Client: The target is a DUF5655 domain-containing protein from an unclassified Microbacterium.

Target sequence: MDQEPTVEQYLDGKSPEVVALYDRFIELAEGCGPFIYSVNKSAITIKGTRRGFAGVVPGDDHLRGYLDLTRAIGADPRIQRSAPYESRLFVNYFRVTSLDEMDDTFAQWLAEAYEVGRGAHLAGPKQR

Starting antibody Fv, numbered sequentially along each chain: VH: EVQLQQSGAELVKAGASVKLSCPASGLTITGRYMHWVKQRPEQGLEWIGRISADSGNTKFDPKFQGKATITADTSSNTAYLQLSSLTSEDTAVYYCARGGTYYPYYWGQGTTLTVSS VL: DIQMTQSSSSFSVSLGDRVTITCKATEDLSKLLAWYQQKPGSAPRLLISGASFLQTGVPSRFSGSGSGKDYTLSITSLQTEDVATYYCQQARKEPPTFGGGTKLEIK

Predicted complex (target, then binder):
């Protein structure tokens, strides 16, 4: 039986600095409201009441991940790329190496993603 | 809102064991760690250990190995601290807290344990 | 274990004062340090994580700074509700350890 990985397995062997990046990310996510974990081989993903909205993968010296928004995040050194995703969303890939990078702007991005997790993007008019 | 509603004060004889409970509401105990911290007036705050409710894995300050056992029950959303072979040194307030890997940030109100001879 | 020292166990302060509380570690923390406020009869409350990141709902008169082994918590324009004991806690190595606390008392 294939077992999905655990958060502990993702963090195993990671430096305290990387663990702190992960913990900060989750603190910001918890500030948005309730969510559940869906940990798989691709990422530690988090899901709102309607769908997943973000995921993270701890690296050796960084935290990388993605945020599902209704827009592409503009130029910012923390954003590696953005791509259309499903009919109404963009996946925005990020990489951070310090706690300072998870600032109020990052928290706003995560709050936007959380609203996608609640399905807020489905309430608006469809683009034709 | 997050609440950690710790069990009430305990008066227990030296040599006995006690099990303190920390039911959580507003957040599930899974996904993060549940920590236990001891506080005595002149000794300050001492981290006892933590549990991951997802895996059941625990970590302890070596000073509490053999003294403390930490468990969690995800079905009741409750963490527990059991203290064995109680002595007067165990008289303290015990806090549970939900937090990240290395520090707690949502704290319960504390449970006062008094160990009588 | 990393030992945490708060050199002053108490300060006498006046309302409106700027108050600075210090915390020293035996090892480099890489800013992995938290500050807690504890009022009598209550649990500690997390004020600051990561040396400088103010928690939601904490007044902006609180700030944290520092690096390496030396950290400070500052309160500008002290208010009556700030009378409490303040603890630092290192989050760099297991076991996490606390400073001995610094109690603020009104003159």
């Amino acid at each position: 039986m294939d077992q999905e990985p655990t958060v502990e397995q993702y963090l195993d062997g990671k430096s305290p600095e990387v663990v702190a990046l992960y913990d900060r990310f989750i603190e910001l996510a918890e500030g948005c409201g309730p969510f559940i974990y869906s940990v798989n081989k691709s990422a530690i993903t988090i899901k709102g009441t309607r769908r997943g909205f973000a995921g993270v993968v701890p690296g050796d010296d960084h935290l990388r991940g993605y945020l599902d928004l209704t827009r592409a995040i503009g130029a910012d050194p923390r954003i590696q790329r953005s791509a259309p995703y499903e009919s109404r969303l963009f996946v925005n890939y990020f990489r951070v190496t310090s706690l300072d990078e998870m600032d109020d702007t990052f928290a706003q991005w995560l709050a936007e993603a959380y609203e996608v997790g609640r399905g807020a993007h489905l309430a608006g008019p469809k683009q034709r | 809102e997050v609440q950690l509603q710790q069990s009430g004060a305990e008066l227990v004889k030296a040599g006995a064991s006690v099990k303190l409970s920390c039911p959580a509401s507003g957040l599930t105990i899974t996904g993060r760690y549940m920590h236990w911290v001891k506080q005595r007036p002149e000794q300050g705050l001492e981290w006892i250990g933590r549990i991951s409710a997802d895996s059941g894995n625990t970590k302890f300050d070596p000073k509490f190995q053999g003294k403390a056992t930490i468990t969690a029950d995800t079905s009741s959303n409750t963490a527990y601290l059991q203290l064995s072979s109680l002595t007067s040194e165990d008289t303290a307030v015990y806090y549970c807290a939900r937090g990240g890997t290395y520090y707690p940030y949502y704290w319960g109100q504390g449970t006062t344990l008094t160990v009588s001879s | 274990d990393i030992q945490m020292t708060q050199s002053s166990s108490s300060f006498s302060v006046s309302l409106g004062d700027r108050v600075t509380i210090t915390c020293k570690a035996t090892e480099d923390l890489s800013k992995l340090l938290a500050w807690y406020q504890q009022k009598p009869g209550s649990a500690p409350r997390l004020l600051i994580s990561g040396a400088s990141f103010l928690q939601t709902g904490v007044p902006s008169r609180f700030s944290g700074s520092g690096s390496g082994k030396d950290y400070t918590l500052s309160i500008t324009s002290l208010q009556t509700e700030d009378v409490a004991t303040y603890y630092c806690q290192q989050a760099r190595k297991e076991p996490p350890t606390f400073g001995g606390g610094t109690k603020l008392e009104i003159k």

Consultant: All structures and binding effects here are computed, not measured.

Client: What does VH Ser55Arg + Thr101His do?

Consultant: Predicted binding is about unchanged. VH Arg55 rests on target Thr6, whereas serine only grazed Glu8. VH His101 keeps threonine's contact with target Val19 and backbone hydrogen bond to Asp23, adding packing on Tyr22 and Asp23 and another bond to Asp23. The extra contacts bring no net gain, so the starting sequence remains the working design.

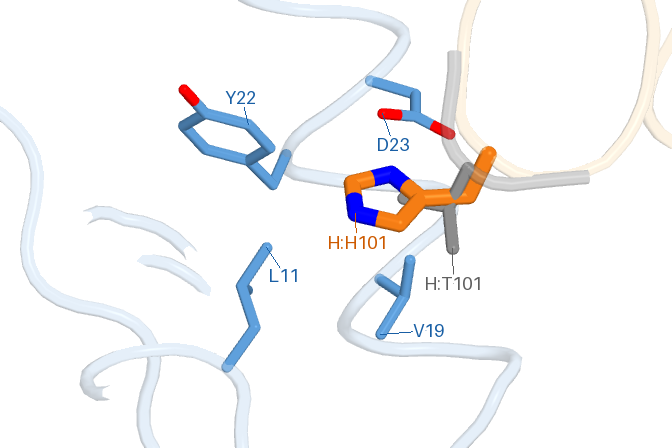
VH Thr101His near target Val19, Tyr22 and Asp23, with the old side chain gray, the new one orange and target residues blue. Each close-up shows one of several predicted models, with close polar atoms joined by dashes; the discussion ignores those that don't recur across predictions.

Client: And VH Gly31Asn, in CDR-H1?

Consultant: It is predicted to bind better and joins the working design. Glycine made a backbone hydrogen bond to target Tyr37; asparagine instead packs against Val7 and Tyr37. Neighboring VH Arg32 also gains a salt bridge to target Glu30, and either change may help.

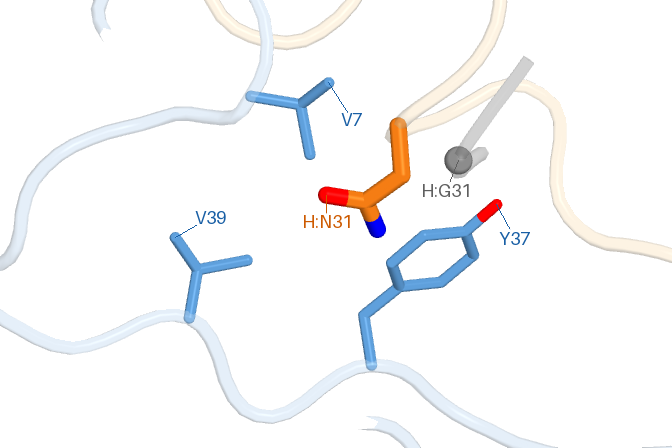
VH Gly31Asn beside target Val7, Tyr37 and Val39.

Client: What about VH Thr101Tyr, in CDR-H3?

Consultant: The calculation is indifferent, so it is not kept. Tyrosine makes the same contacts with target Val19 and Asp23 as threonine, although VH Tyr33 now reaches target Leu11.

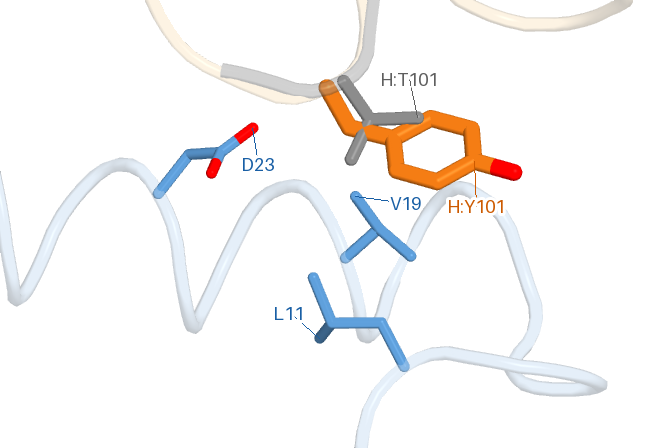
VH Thr101Tyr with target Leu11, Val19 and Asp23.

Client: How does VL Leu32Lys fare?

Consultant: It is a far poorer predicted binder. This CDR-L1 leucine lay against target Pro16 and Glu17. Lysine retains Pro16 and forms a salt bridge with Glu17, but the antibody shifts, losing the bridges from VL Arg92 to Glu17 and VH Arg32 to target Glu30. The spot probably suits a nonpolar side chain. Leucine stays.

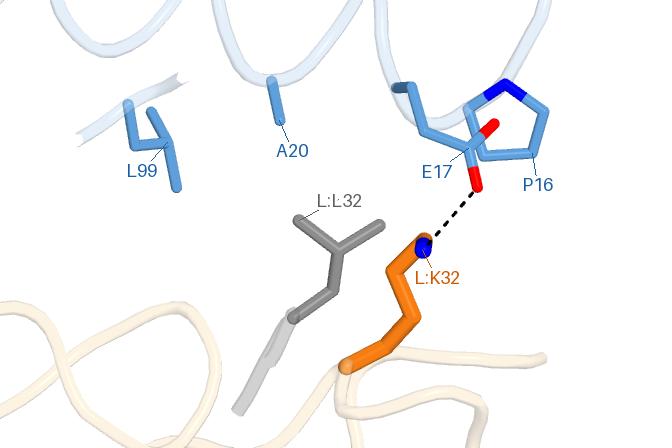
VL Leu32Lys among target Pro16, Glu17, Ala20 and Leu99.

Client: What happens with VH Asn57Val + Thr101Tyr?

Consultant: The pair is expected to enhance affinity, and both enter the working design. In CDR-H2, valine keeps asparagine's packing on target Glu8 without its hydrogen bond. VH Ser52 and Ser55 also stop bonding to Glu8, and VH Tyr33 takes over. VH Tyr101 and Tyr33 now both cover target Leu11, plausibly burying a hydrophobic patch. Since Thr101Tyr alone was neutral, the gain seems to need valine, by itself or in combination.

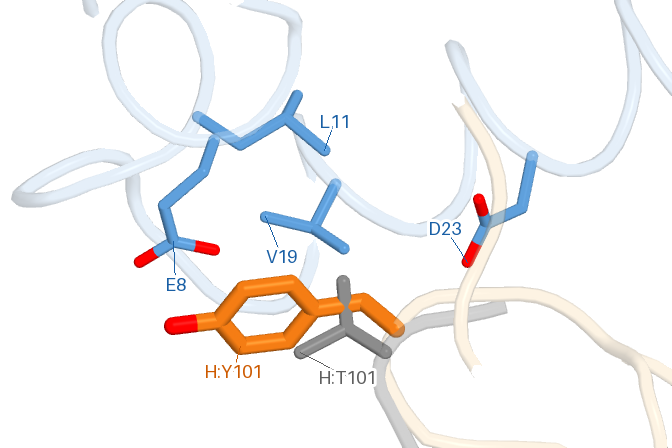
VH Thr101Tyr with target Glu8, Leu11, Val19 and Asp23.

Client: And VH Tyr33Gly + Ser52Gln?

Consultant: This step is predicted to bind worse and is dropped. Glycine gives up tyrosine's hydrogen bond to target Glu8 and its packing on Leu11, while glutamine simply lies against Glu8 as serine did. Losing the ring is the likelier cause, though the mutations are not separated.

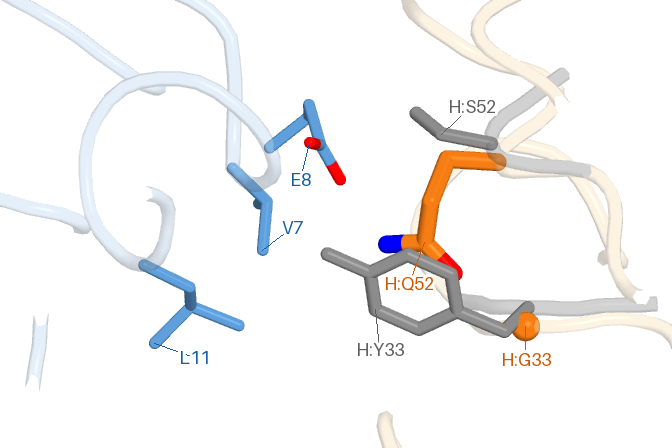
VH Tyr33Gly + Ser52Gln near target Val7, Glu8 and Leu11.

Client: What comes of VH Gly100Leu + Tyr101Thr?

Consultant: The calculation strongly disfavors it. Glycine hardly met target Asp23; leucine presses on Asp23, Ile26 and Glu27, while VH Arg32 loses Ile26. With threonine at VH 101, neither that position nor VH Tyr33 reaches target Leu11. Crowding and lost hydrophobic cover could both contribute, and neither mutation is kept.

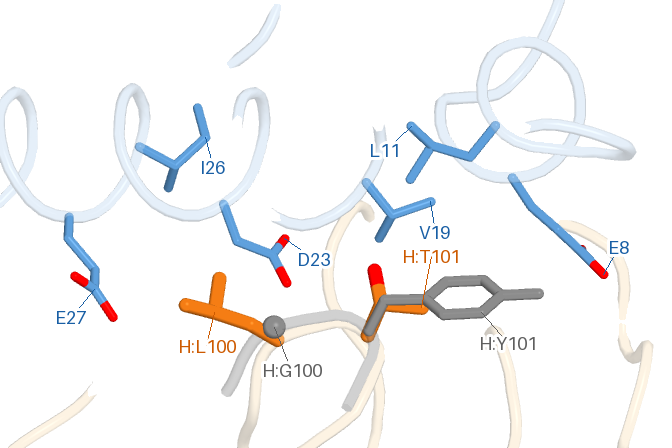
VH Gly100Leu + Tyr101Thr with target Leu11, Val19, Asp23, Ile26 and Glu27.

Client: And VH Ser52Asn + Tyr101Thr?

Consultant: That pair is expected to reduce affinity sharply and is set aside. VH Asn52 adds a hydrogen bond to target Glu8, and VH Thr101 adds one to Asp23. However, both tyrosine contacts with target Leu11 vanish, as does the VH Arg32 bridge to Glu30. The new bonds apparently cannot compensate.

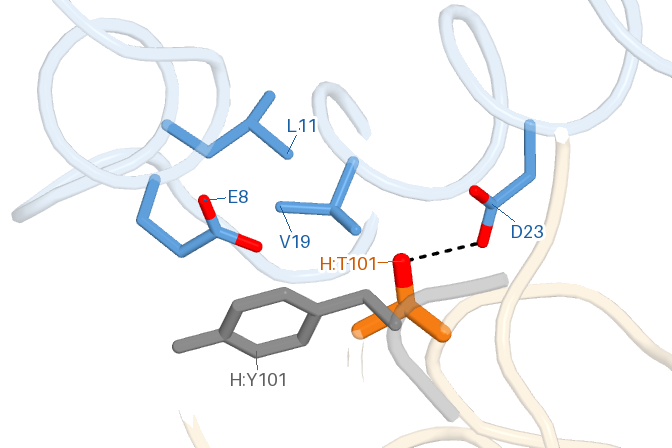
VH Tyr101Thr facing target Glu8, Leu11, Val19 and Asp23.

Client: What about VH Tyr101Asn + VL Phe53Tyr?

Consultant: Predicted binding is much worse, so neither stays. In CDR-L2, tyrosine keeps phenylalanine's contact with target Leu99 but trades Arg24 for packing and hydrogen bonds with Asp100. VH Asn101 holds target Val19 and Asp23 but misses Leu11, and VH Tyr33 loses both Leu11 and Glu8. Uncovering Leu11 is again a suspect, though the VL mutation may share the cost.

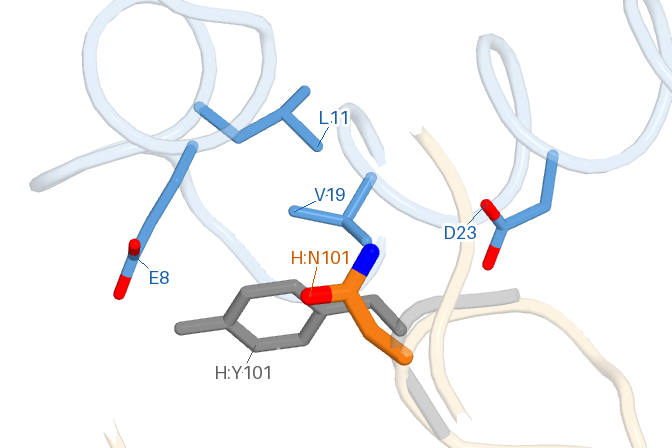
VH Tyr101Asn with target Glu8, Leu11, Val19 and Asp23.

Client: How does VH Asn31Tyr + Tyr33Trp do?

Consultant: It is an equally good predicted binder, leaving the working design unchanged. VH Tyr31 adds target Val39 to asparagine's contacts. VH Trp33 preserves the Glu8 bond and Leu11 packing and also reaches target Val7 and Tyr22, while VH Tyr101 loses Leu11. The larger rings may mostly redistribute the packing.

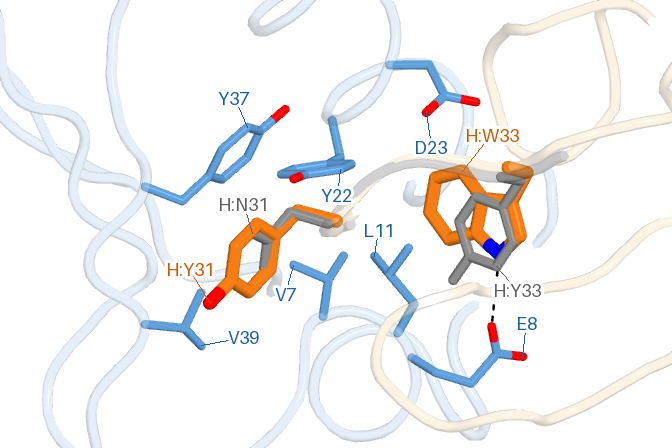
VH Asn31Tyr + Tyr33Trp near target Val7, Glu8, Leu11, Tyr22, Tyr37 and Val39.

Client: And VH Gly100Leu + VL Arg92Met?

Consultant: This step is heavily disfavored by the calculation and discarded. Leucine again lies across target Asp23, Ile26 and Glu27, with VH Arg32 losing Ile26. In CDR-L3, methionine only brushes target Pro16 and Glu17, forfeiting arginine's salt bridge to Glu17. This step alone cannot apportion the loss.

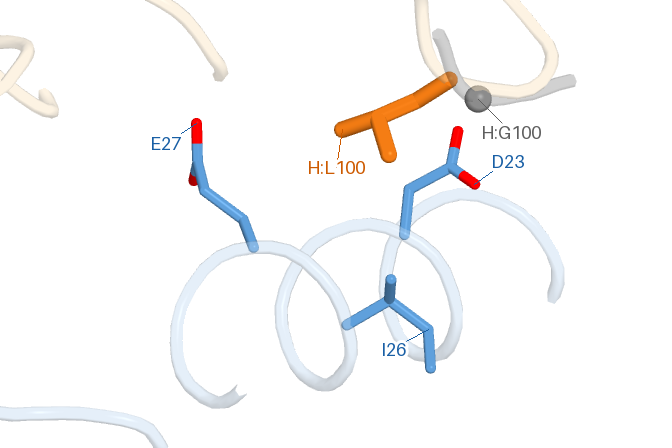
VH Gly100Leu against target Asp23, Ile26 and Glu27.

Client: What does VH Tyr106Leu + VL Leu32Ile do?

Consultant: No real change in affinity is expected, and neither is adopted. VH 106 has no lasting contact with the target either way. VL Ile32 keeps target Pro16 and Glu17 and adds Ala20, consistent with that spot accepting a similar nonpolar side chain.

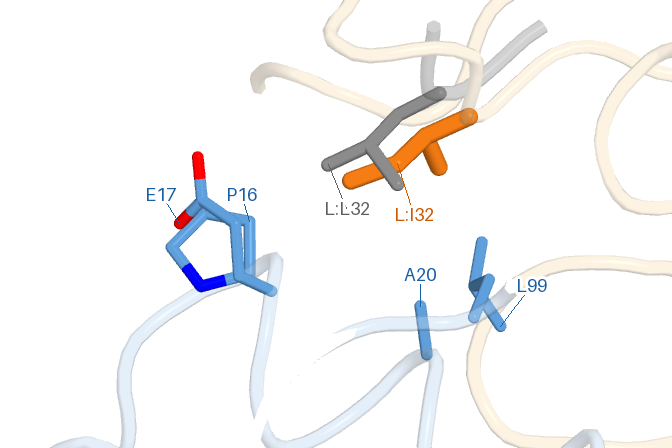
VL Leu32Ile among target Pro16, Glu17, Ala20 and Leu99.

Client: And VH Gly100Tyr by itself?

Consultant: It is predicted to bind far worse, so glycine stays. The ring settles on target Asp23 and Ile26, but VH Arg32 loses Ile26, and VH Tyr33 loses Glu8 and Leu11. With just one mutation, the inference is clearer: bulk here seems to unsettle neighboring contacts, or the loop needs glycine's backbone flexibility.

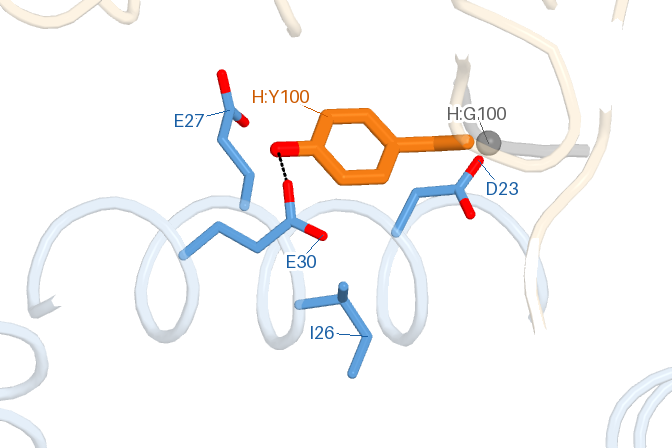
VH Gly100Tyr near target Asp23, Ile26, Glu27 and Glu30.

Client: How about VL Arg92Leu?

Consultant: Predicted binding holds level, and arginine remains. Leucine exchanges the salt bridge to target Glu17 for packing on Pro16. The bridge therefore looks replaceable, which points toward VH Gly100Leu as the main problem in the pairing with VL Arg92Met.

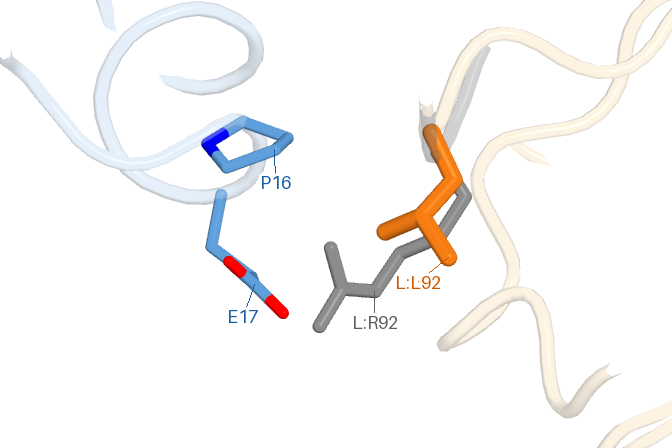
VL Arg92Leu beside target Pro16 and Glu17.

Client: And VH Asp54Gln + Gly100Tyr?

Consultant: A large reduction in affinity is expected, so the pair is dropped. VH 54 only skims the target near Thr6, before and after. VH Tyr100 packs on target Asp23 and Glu27 and hydrogen bonds to Glu30, yet VH Tyr33 again loses Leu11. The result resembles Gly100Tyr alone.

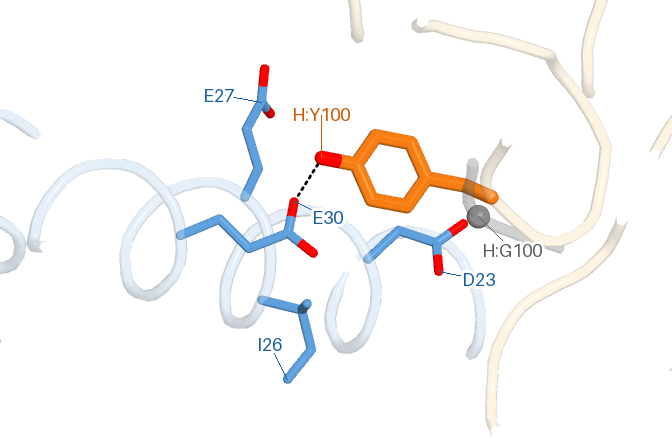
VH Gly100Tyr with target Asp23, Ile26, Glu27 and Glu30.

Client: What happens with VH Tyr105His + VL Arg92Lys?

Consultant: This is a better predicted binder and becomes the working design. VL Lys92 keeps the salt bridge to target Glu17 and adds packing on Pro16, while VL Ser30 gains a hydrogen bond to Glu17. VH His105 just grazes target Glu27, where tyrosine had no stable contact. Lysine's mix of charge and nonpolar stem may help, but neither mutation can be credited alone.

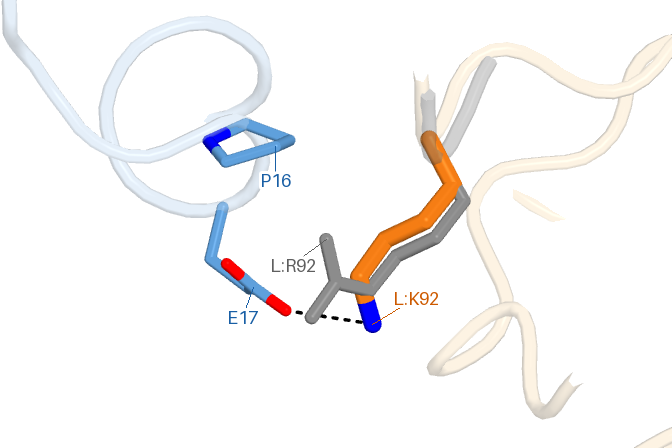
VL Arg92Lys beside target Pro16 and Glu17.

Client: And VH Ser55Ala + VL Lys92Met?

Consultant: The calculation shows no preference, so the working design stands. Alanine packs on target Thr6 and Glu8 as serine did. Methionine retains target Pro16, while the salt bridge and the VL Ser30 bond to Glu17 disappear. Again, charge at VL 92 appears optional.

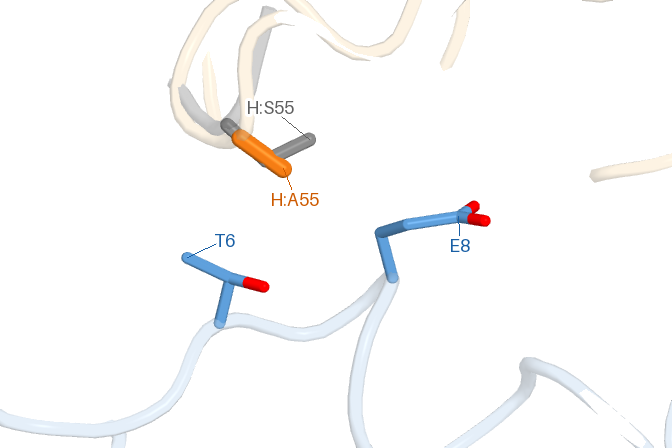
VH Ser55Ala next to target Thr6 and Glu8.

Client: Which design is best overall?

Consultant: The one carrying VH Gly31Asn + Asn57Val + Thr101Tyr + Tyr105His and VL Arg92Lys. It is predicted to bind far better than the start, with a confidently modelled interface.

Its sequence: VH: EVQLQQSGAELVKAGASVKLSCPASGLTITNRYMHWVKQRPEQGLEWIGRISADSGVTKFDPKFQGKATITADTSSNTAYLQLSSLTSEDTAVYYCARGGYYYPHYWGQGTTLTVSS VL: DIQMTQSSSSFSVSLGDRVTITCKATEDLSKLLAWYQQKPGSAPRLLISGASFLQTGVPSRFSGSGSGKDYTLSITSLQTEDVATYYCQQAKKEPPTFGGGTKLEIK

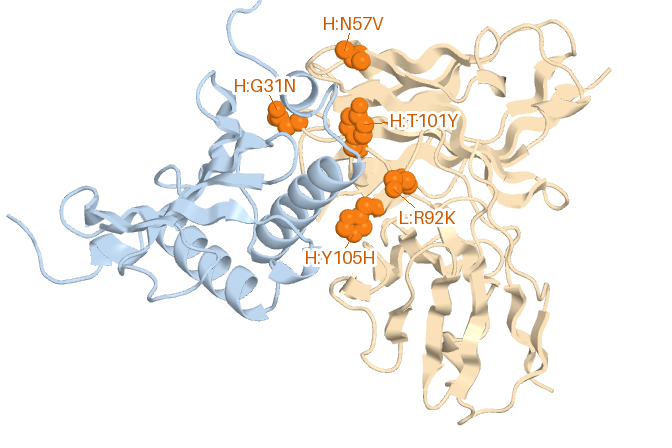
The final complex, with the target pale blue, the binder pale orange and side chains that differ from the start as orange spheres.

Client: What does this target want from a binder?

Consultant: The predictions favor aromatic cover on its hydrophobic helical residues: VH Tyr33 and Tyr101 over target Leu11, and VH Tyr101 and Tyr102 over Val19. VH 33 does well with a ring that also bonds to target Glu8, alongside valine at VH 57. Asparagine is preferred to glycine at VH 31, against target Tyr37.

The modelled interface also pairs VH Arg32 with target Asp23 and Glu30, VH Arg98 with Glu30, VH Tyr103 with Glu27, and VL Phe53 with Arg24 and Leu99, though these are not tested individually. Near target Pro16 and Glu17, the predictions favor leucine or isoleucine at VL 32, and lysine or a nonpolar side chain that reaches Pro16 at VL 92.

They argue against bulk at VH 100, lysine at VL 32, and combinations that strip the ring from VH 33 or 101. Extra hydrogen bonds or salt bridges do not appear to repay disturbing the established packing.